User: Which surface of the target does the binder cover?

Expert: A mostly helical patch, with adjoining loops, on a transcriptional repressor from Phycisphaerae, possibly one domain of it. Structures and binding effects here are model predictions, and experiments might show otherwise.

User: The target sequence is: MTGAVTLECVREIFARHHLRCTKQREAIYNALRASEGHPTAEALFRQVKPSMDSLSLATVYNTLEVLCRAGLVQKMPTTNGCCRYDADVREHLHVRMTGTDEIQDVPDELGQRLLQHQPAEVLQSIERALGVKIEGVNIQLIARPRTSDSKPQNGTH

The starting binder, 65 residues long, is: PTREELLNAVERLLEEVSEDIPEVGVELKDENGYPVYVTIMVFEGKIYLNVFDPHKGEFTKVQLN

Computed backbone of the complex, before any changes:
């Protein structure tokens, strides 16, 4: 029976989204949900393959695409063309580190403050100018590690 | 991939898939060398072909039986 909140509900989640739940798909989704990072498809494959010898990389890519289309996983493009994946589909922000393409989570409270401060009047103006209805805003922060221990720089560049 | 390449991959994958290994797959290439991911799945007695072309952003699902 389902005793654990986070991991043992995969079959129920898949059923609600009308997804076929094979052993392969379940293992891939569980590994992604348990990941502390934002792995690439190849990293996820290497993580799961040892416990599932018949697993192919094609199955990993196809599973991730199915999960993305179902809204259970989000795909995050990187500069080198390899996407990273996140099973936490809640609206939250990421920081992409220049040079390494590593992706870190913005703390939820700070990210929500940034997302919620989008000016409604400007968004409405964009909708009118383009003849569209805006259904969401996605923000990617691009950063590098601080190299000096000094006061924060405000407007000096 | 060419039609012949796809049909050969599907035939091989159909020989490999089973209730013990319910999803199998292979990477093929399109005419420009980009990957295309092909899987065969058995689920509740039905056989599905899944073809994902990430370069074109296309995903095709076909029930075979």
């Amino acid at each position: 029976m389902t005793g654990a909140v986070t991991l043992e509900c995969v079959r129920e989640i898949f059923a609600r989204h009308h997804l076929r739940c094979t052993k392969q798909r379940e293992a891939i989704y569980n590994a992604l949900r348990a990941s502390e990072g934002h792995p690439t498809a190849e990293a996820l494959f290497r993580q799961v393959k040892p416990s599932m010898d018949s697993l192919s990389l094609a199955t990993v890519y196809n599973t991730l695409e199915v999960l993305c289309r179902a809204g259970l996983v989000q795909k995050m493009p990187t500069t080198n063309g390899c996407c990273r994946y996140d099973a936490d589909v809640r609206e939250h922000l990421h920081v992409r580190m220049t040079g390494t393409d590593e992706i870190q989570d913005v703390p939820d409270e700070l990210g929500q403050r940034l997302l919620q401060h989008q000016p409604a009047e400007v968004l409405q103006s964009i909708e009118r100018a383009l003849g569209v209805k805006i259904e969401g805003v996605n923000i990617q922060l691009i950063a590098r590690p601080r190299t000096s221990d000094s006061k924060p720089q405000n407007g000096t560049h | 991939p060419t039609r012949e390449e796809l049909l050969n991959a599907v035939e091989r994958l159909l020989e490999e898939v089973s209730e013990d290994i319910p999803e199998v797959g292979v990477e093929l290439k399109d005419e420009n060398g980009y990957p295309v991911y092909v899987t065969i799945m058995v689920f509740e007695g039905k056989i599905y072909l899944n073809v994902f072309d990430p370069h074109k952003g296309e995903f095709t699902k076909v029930q075979l039986n």

Take the binder's Glu23 to Asp. This strand residue touches the target's Thr59, hydrogen-bonds to Thr22 and Gln24, and pairs with Arg25.

Expert: The score is about level, so the parent sequence, the best so far, stays. Asp touches target Gln24 and hydrogen-bonds to Thr59, perhaps offsetting the lost salt bridge.

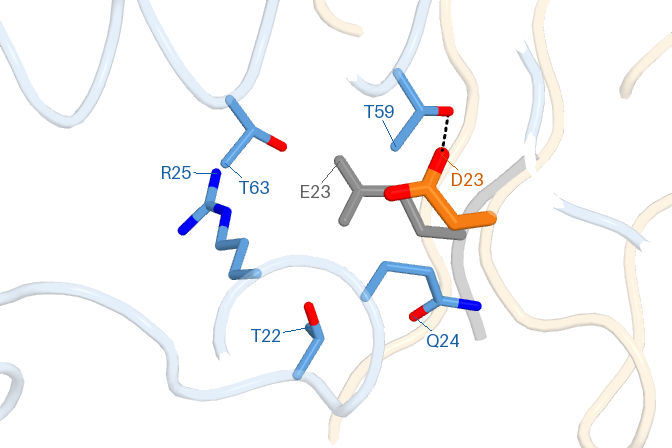
Glu23 to Asp near target Thr22, Gln24, Arg25 and Thr59, with the old side chain gray, the new orange and target residues blue. Throughout, dashed lines are the polar contacts of just the one model drawn; the description keeps to bonds found in a majority of the models.

User: What about Val26 to Thr with Tyr37 to Phe? Valine grazes target Ala58; tyrosine lies against Ala58 and Tyr61, with a backbone hydrogen bond to Asn62.

Expert: The pair is superior by the score and becomes the parent sequence. Both positions keep their contacts, which leaves the gain unexplained.

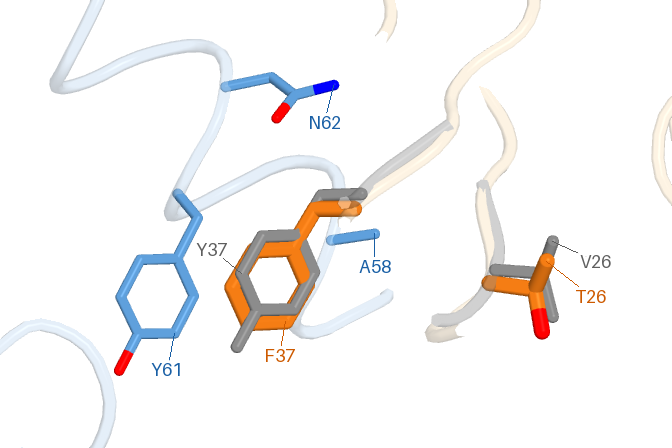
Tyr37 to Phe and Val26 to Thr, with target Ala58, Tyr61 and Asn62.

User: And Met41 to Glu, on the second strand? Methionine rests against target Arg20, Thr22 and Arg25.

Expert: It is predicted to destabilize the complex greatly. Glu pairs with both arginines, but the binder's Glu23 loses its salt bridge and its Lys61 sits near target Arg25, where like charges may repel.

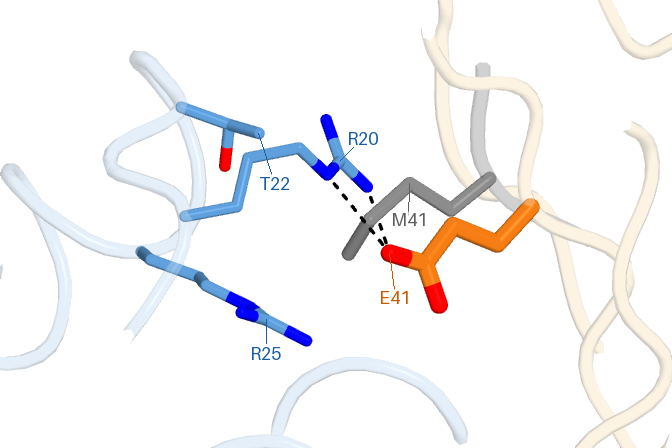
Met41 to Glu, with target Arg20, Thr22 and Arg25.

User: Further along that strand, Phe43 contacts target Arg20 and Cys21. How does Phe43 to Met fare?

Expert: It is less likely to bind, by the model. Met reaches only Arg20, suggesting that the ring covers this loop better.

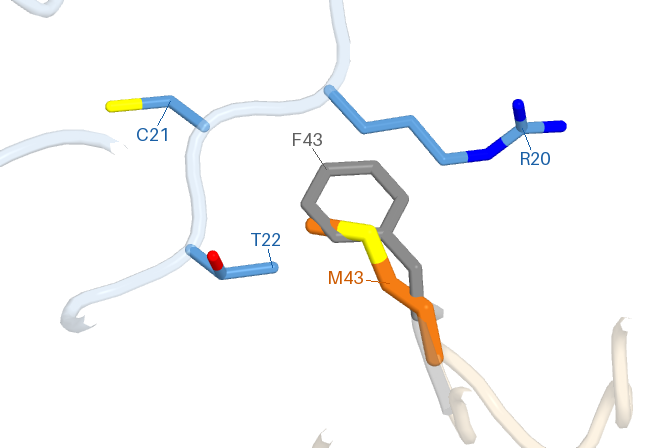
Phe43 to Met, with target Arg20, Cys21 and Thr22.

User: Consider Val24 to His with Tyr48 to Asp. Valine brushes target Ser56 and Thr59; tyrosine leans on Arg20 and hydrogen-bonds to it.

Expert: This is far inferior by the score, with no reliable binding arrangement. Histidine may crowd the interface, or aspartate may cover Arg20 poorly; the effects cannot be separated.

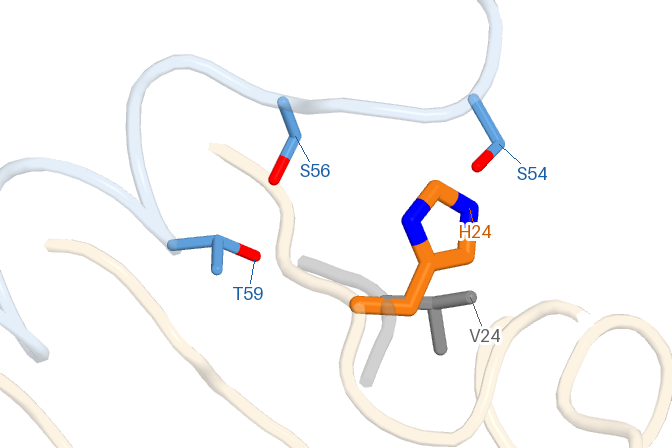
Val24 to His, overlaid on the parent's pose, with target Ser54, Ser56 and Thr59.

User: Suppose Phe43 to Met comes with Phe52 to Tyr. The first ring touches target Arg20 and Cys21, the second Tyr61 and Glu65.

Expert: The combination is predicted to destabilize the complex. Tyr adds hydrogen bonds to target Glu65 and Lys75, but these apparently cannot compensate for Met43, which again misses Cys21.

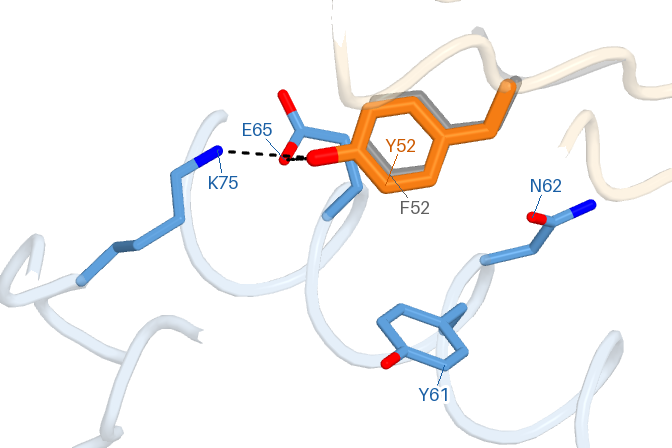
Phe52 to Tyr, with target Tyr61, Asn62, Glu65 and Lys75.

User: How about Ile21 to Thr with Asn50 to Ser? The loop isoleucine rests on target Ser54, while asparagine hardly reaches Asn62.

Expert: By the model, this is much less likely to bind. Both smaller residues only skim the target, and the binder's Pro22, Phe37 and Thr39 each lose a contact, suggesting a shifted fit.

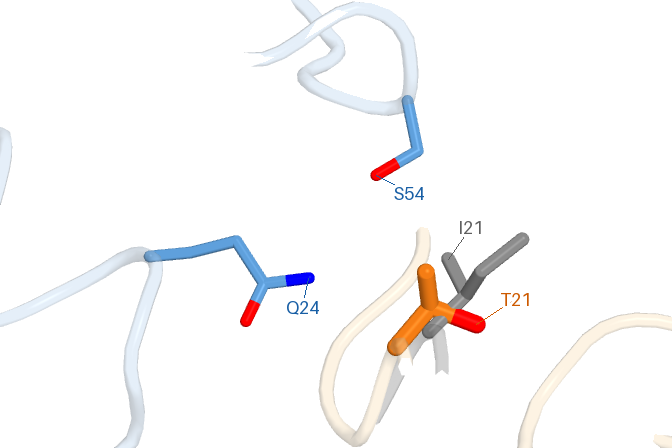
Ile21 to Thr, with target Gln24 and Ser54.

User: On the fourth strand, Phe59 lies across target Asn62, Glu65 and Val66. What does Phe59 to Asp do?

Expert: The change is far inferior by the score, and its placement is uncertain. It probably sacrifices hydrophobic cover while bringing negative charge near Glu65.

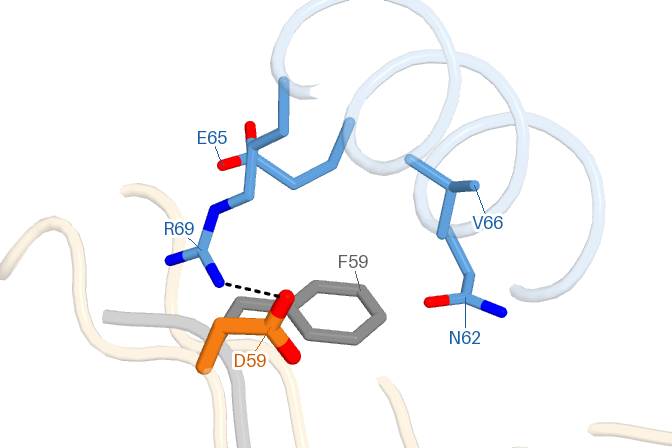
Phe59 to Asp, with target Asn62, Glu65, Val66 and Arg69.

User: And Pro22 to Asp? This loop proline touches target Lys23 and Gln24.

Expert: It is predicted to stabilize the complex and is carried forward. Asp contacts target Thr22 and hydrogen-bonds to the Lys23 backbone, while the binder's Glu19 and Glu23 gain hydrogen bonds. The loop seems better anchored.

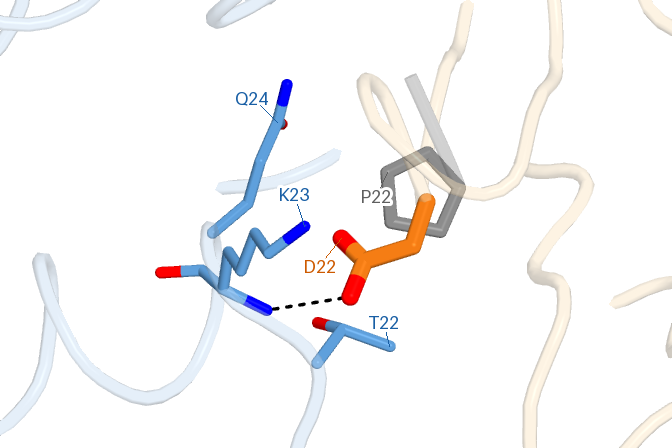
Pro22 to Asp, with target Thr22, Lys23 and Gln24.

User: Take Glu23 to Pro with Glu58 to Leu. The former engages target Thr22, Gln24, Arg25 and Thr59; the latter just grazes Arg69.

Expert: Binding is far less likely, by the model, and no dependable pose emerges. Proline lacks a backbone NH and could disrupt the strand, though leucine may contribute.

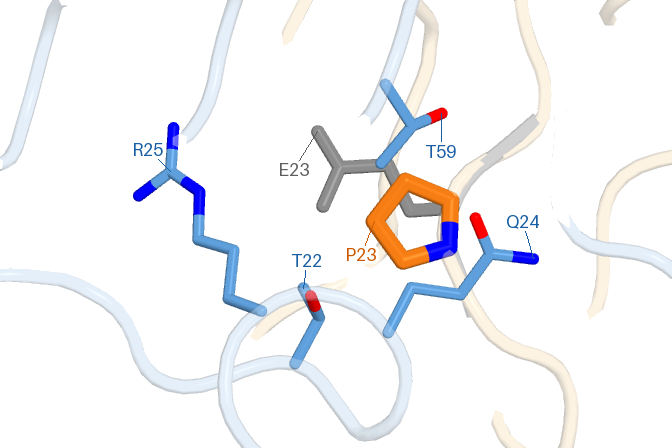
Glu23 to Pro, overlaid on the parent's pose, with target Thr22, Gln24, Arg25 and Thr59.

User: What of Phe43 to Asp, replacing the ring against target Arg20 and Cys21?

Expert: It is inferior by the score. Asp forms a salt bridge with Arg20 but, like Met, misses Cys21. Coverage seems to matter more than charge here.

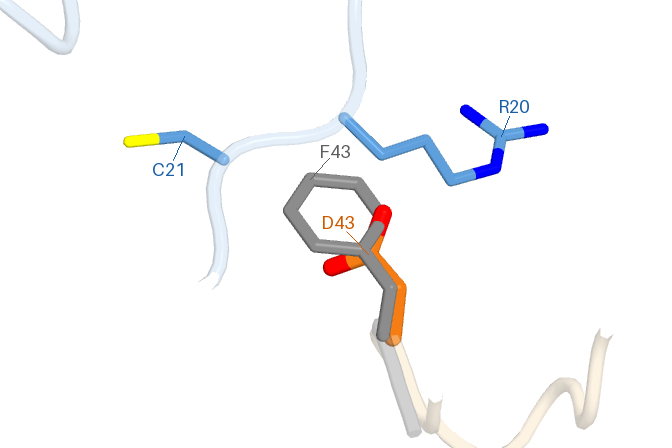
Phe43 to Asp, with target Arg20 and Cys21.

User: Consider Met41 to Glu with Lys61 to Asp. Methionine touches target Arg20, Thr22 and Arg25; lysine sits near the like-charged Arg20.

Expert: This is more likely to bind, by the model, and becomes the parent sequence. Glu41 pairs with both arginines and Asp61 with Arg20. The binder's Asn50 gains a hydrogen bond to Arg25, while Tyr48 loses its own to Arg20. Glu41 alone fared badly in an earlier parent, so it may need the nearby positive charge replaced.

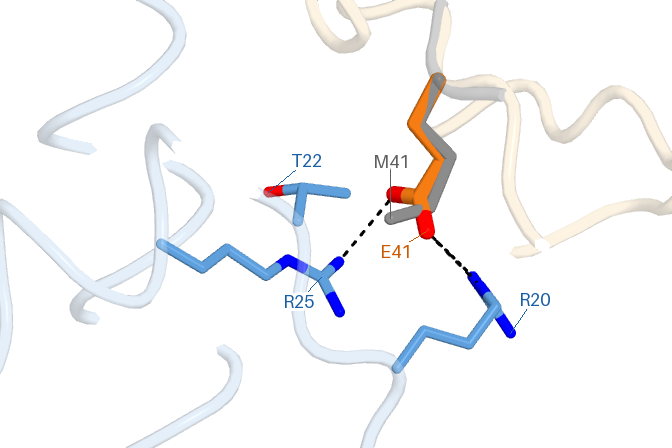
Met41 to Glu, with target Arg20, Thr22 and Arg25.

User: What about reverting Phe37 to Tyr? The residue contacts target Ala58, Tyr61 and Asn62.

Expert: The score hardly moves, and Phe stays. Tyr makes the same contacts, so the hydroxyl seems unimportant.

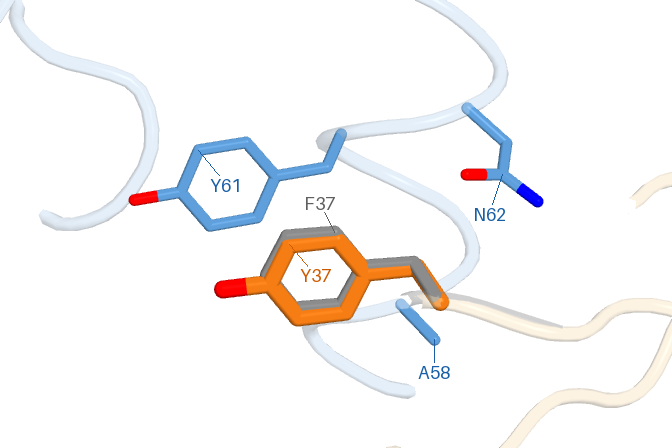
Phe37 to Tyr, with target Ala58, Tyr61 and Asn62.

User: And Phe37 to Tyr with Glu23 to Tyr? Besides that ring's contacts, this involves glutamate's with target Thr22, Gln24, Arg25 and Thr59.

Expert: Predicted stability is about equal, so the parent sequence stands. Tyr23 lies against target Gln24, Met52, Ser54 and Leu55, and the binder's Asp22 pairs with Lys23. These contacts may replace the lost polar bonds.

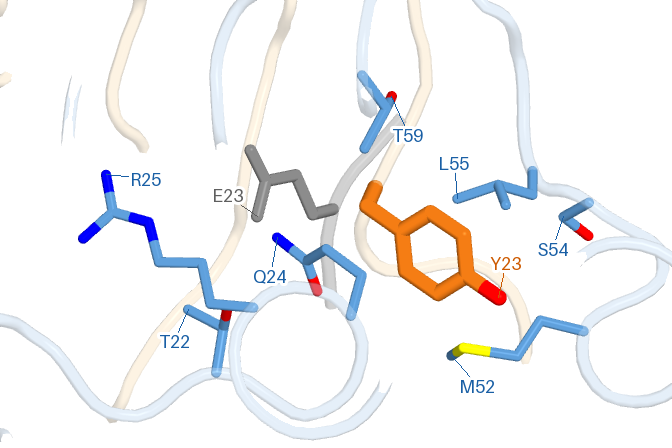
Glu23 to Tyr, with target residues including Gln24, Met52, Ser54 and Leu55.

User: Take Asp22 to Lys with Phe59 to Ser. Aspartate holds target Thr22 and Lys23; phenylalanine spans Asn62, Glu65, Val66 and Arg69.

Expert: Together they are predicted to destabilize the complex. Lys finds no lasting partner, and Ser only brushes Glu65 and Arg69. Either loss could be responsible.

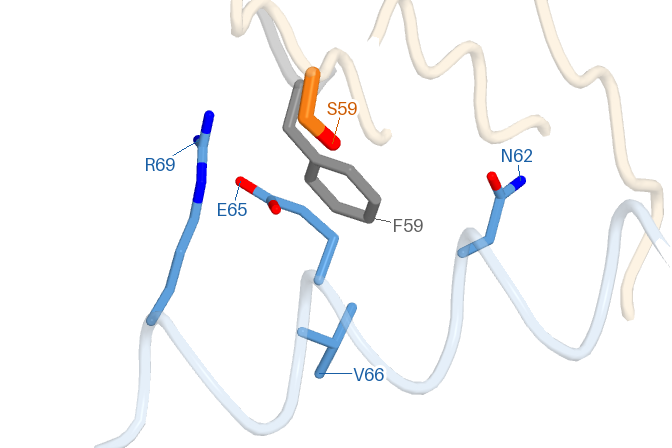
Phe59 to Ser, with target Asn62, Glu65, Val66 and Arg69.

User: How about Tyr48 to Glu with Glu58 to Arg? Tyrosine leans on target Arg20, and glutamate lightly touches Arg69.

Expert: The pair is far inferior by the score, without a trustworthy pose. Losing the ring may hurt, as may placing arginine near Arg69.

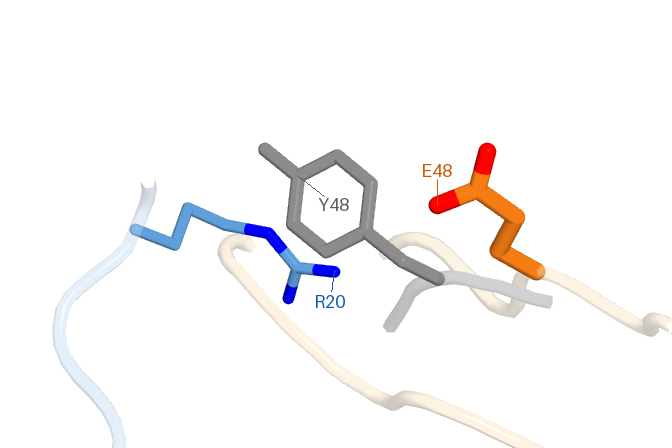
Tyr48 to Glu, with target Arg20.

User: And Phe59 to Gln with Asp61 to Glu? The ring covers target Asn62, Glu65, Val66 and Arg69; aspartate pairs with Arg20.

Expert: This is less likely to bind, by the model. Glu keeps the salt bridge, but Gln touches only Glu65, and the binder's Asn50 loses its bond to Arg25. The missing ring is the likelier cause, though neither change is isolated.

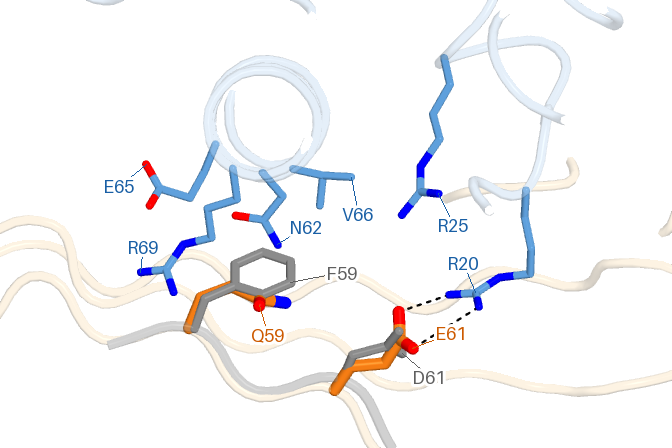
Phe59 to Gln and Asp61 to Glu, with target residues including Arg20, Glu65 and Val66.

User: Which design is best overall?

Expert: The one combining Pro22 to Asp, Val26 to Thr, Tyr37 to Phe, Met41 to Glu and Lys61 to Asp. It is far superior to the start by the score, with a confidently predicted interface.

Its sequence is: PTREELLNAVERLLEEVSEDIDEVGTELKDENGYPVFVTIEVFEGKIYLNVFDPHKGEFTDVQLN

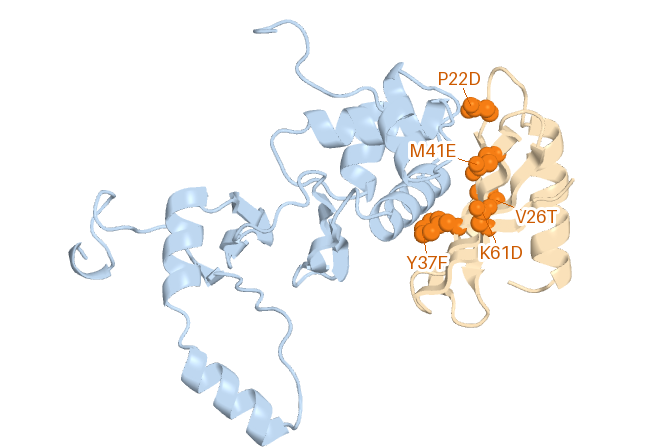
The final complex, with the target pale blue, the binder pale orange and changed side chains as orange spheres.

User: What does this target want from a binder?

Expert: The predictions favor acidic residues at binder positions 41 and 61 together, facing target Arg20 and Arg25, and Asp22 against the Lys23 backbone. They also favor aromatic cover: Phe43 on target Arg20 and Cys21, Phe59 on the helix around Val66, and Phe or Tyr at 37 against Ala58 and Tyr61. Binder position 23 accepts Glu, Asp or Tyr.

They disfavor small or polar replacements for Phe59, Met or Asp at 43, and Glu41 while Lys61 remains. Losing the binder's Tyr48 or Ile21, or placing proline at 23, also looks risky, though those steps each involve a second change.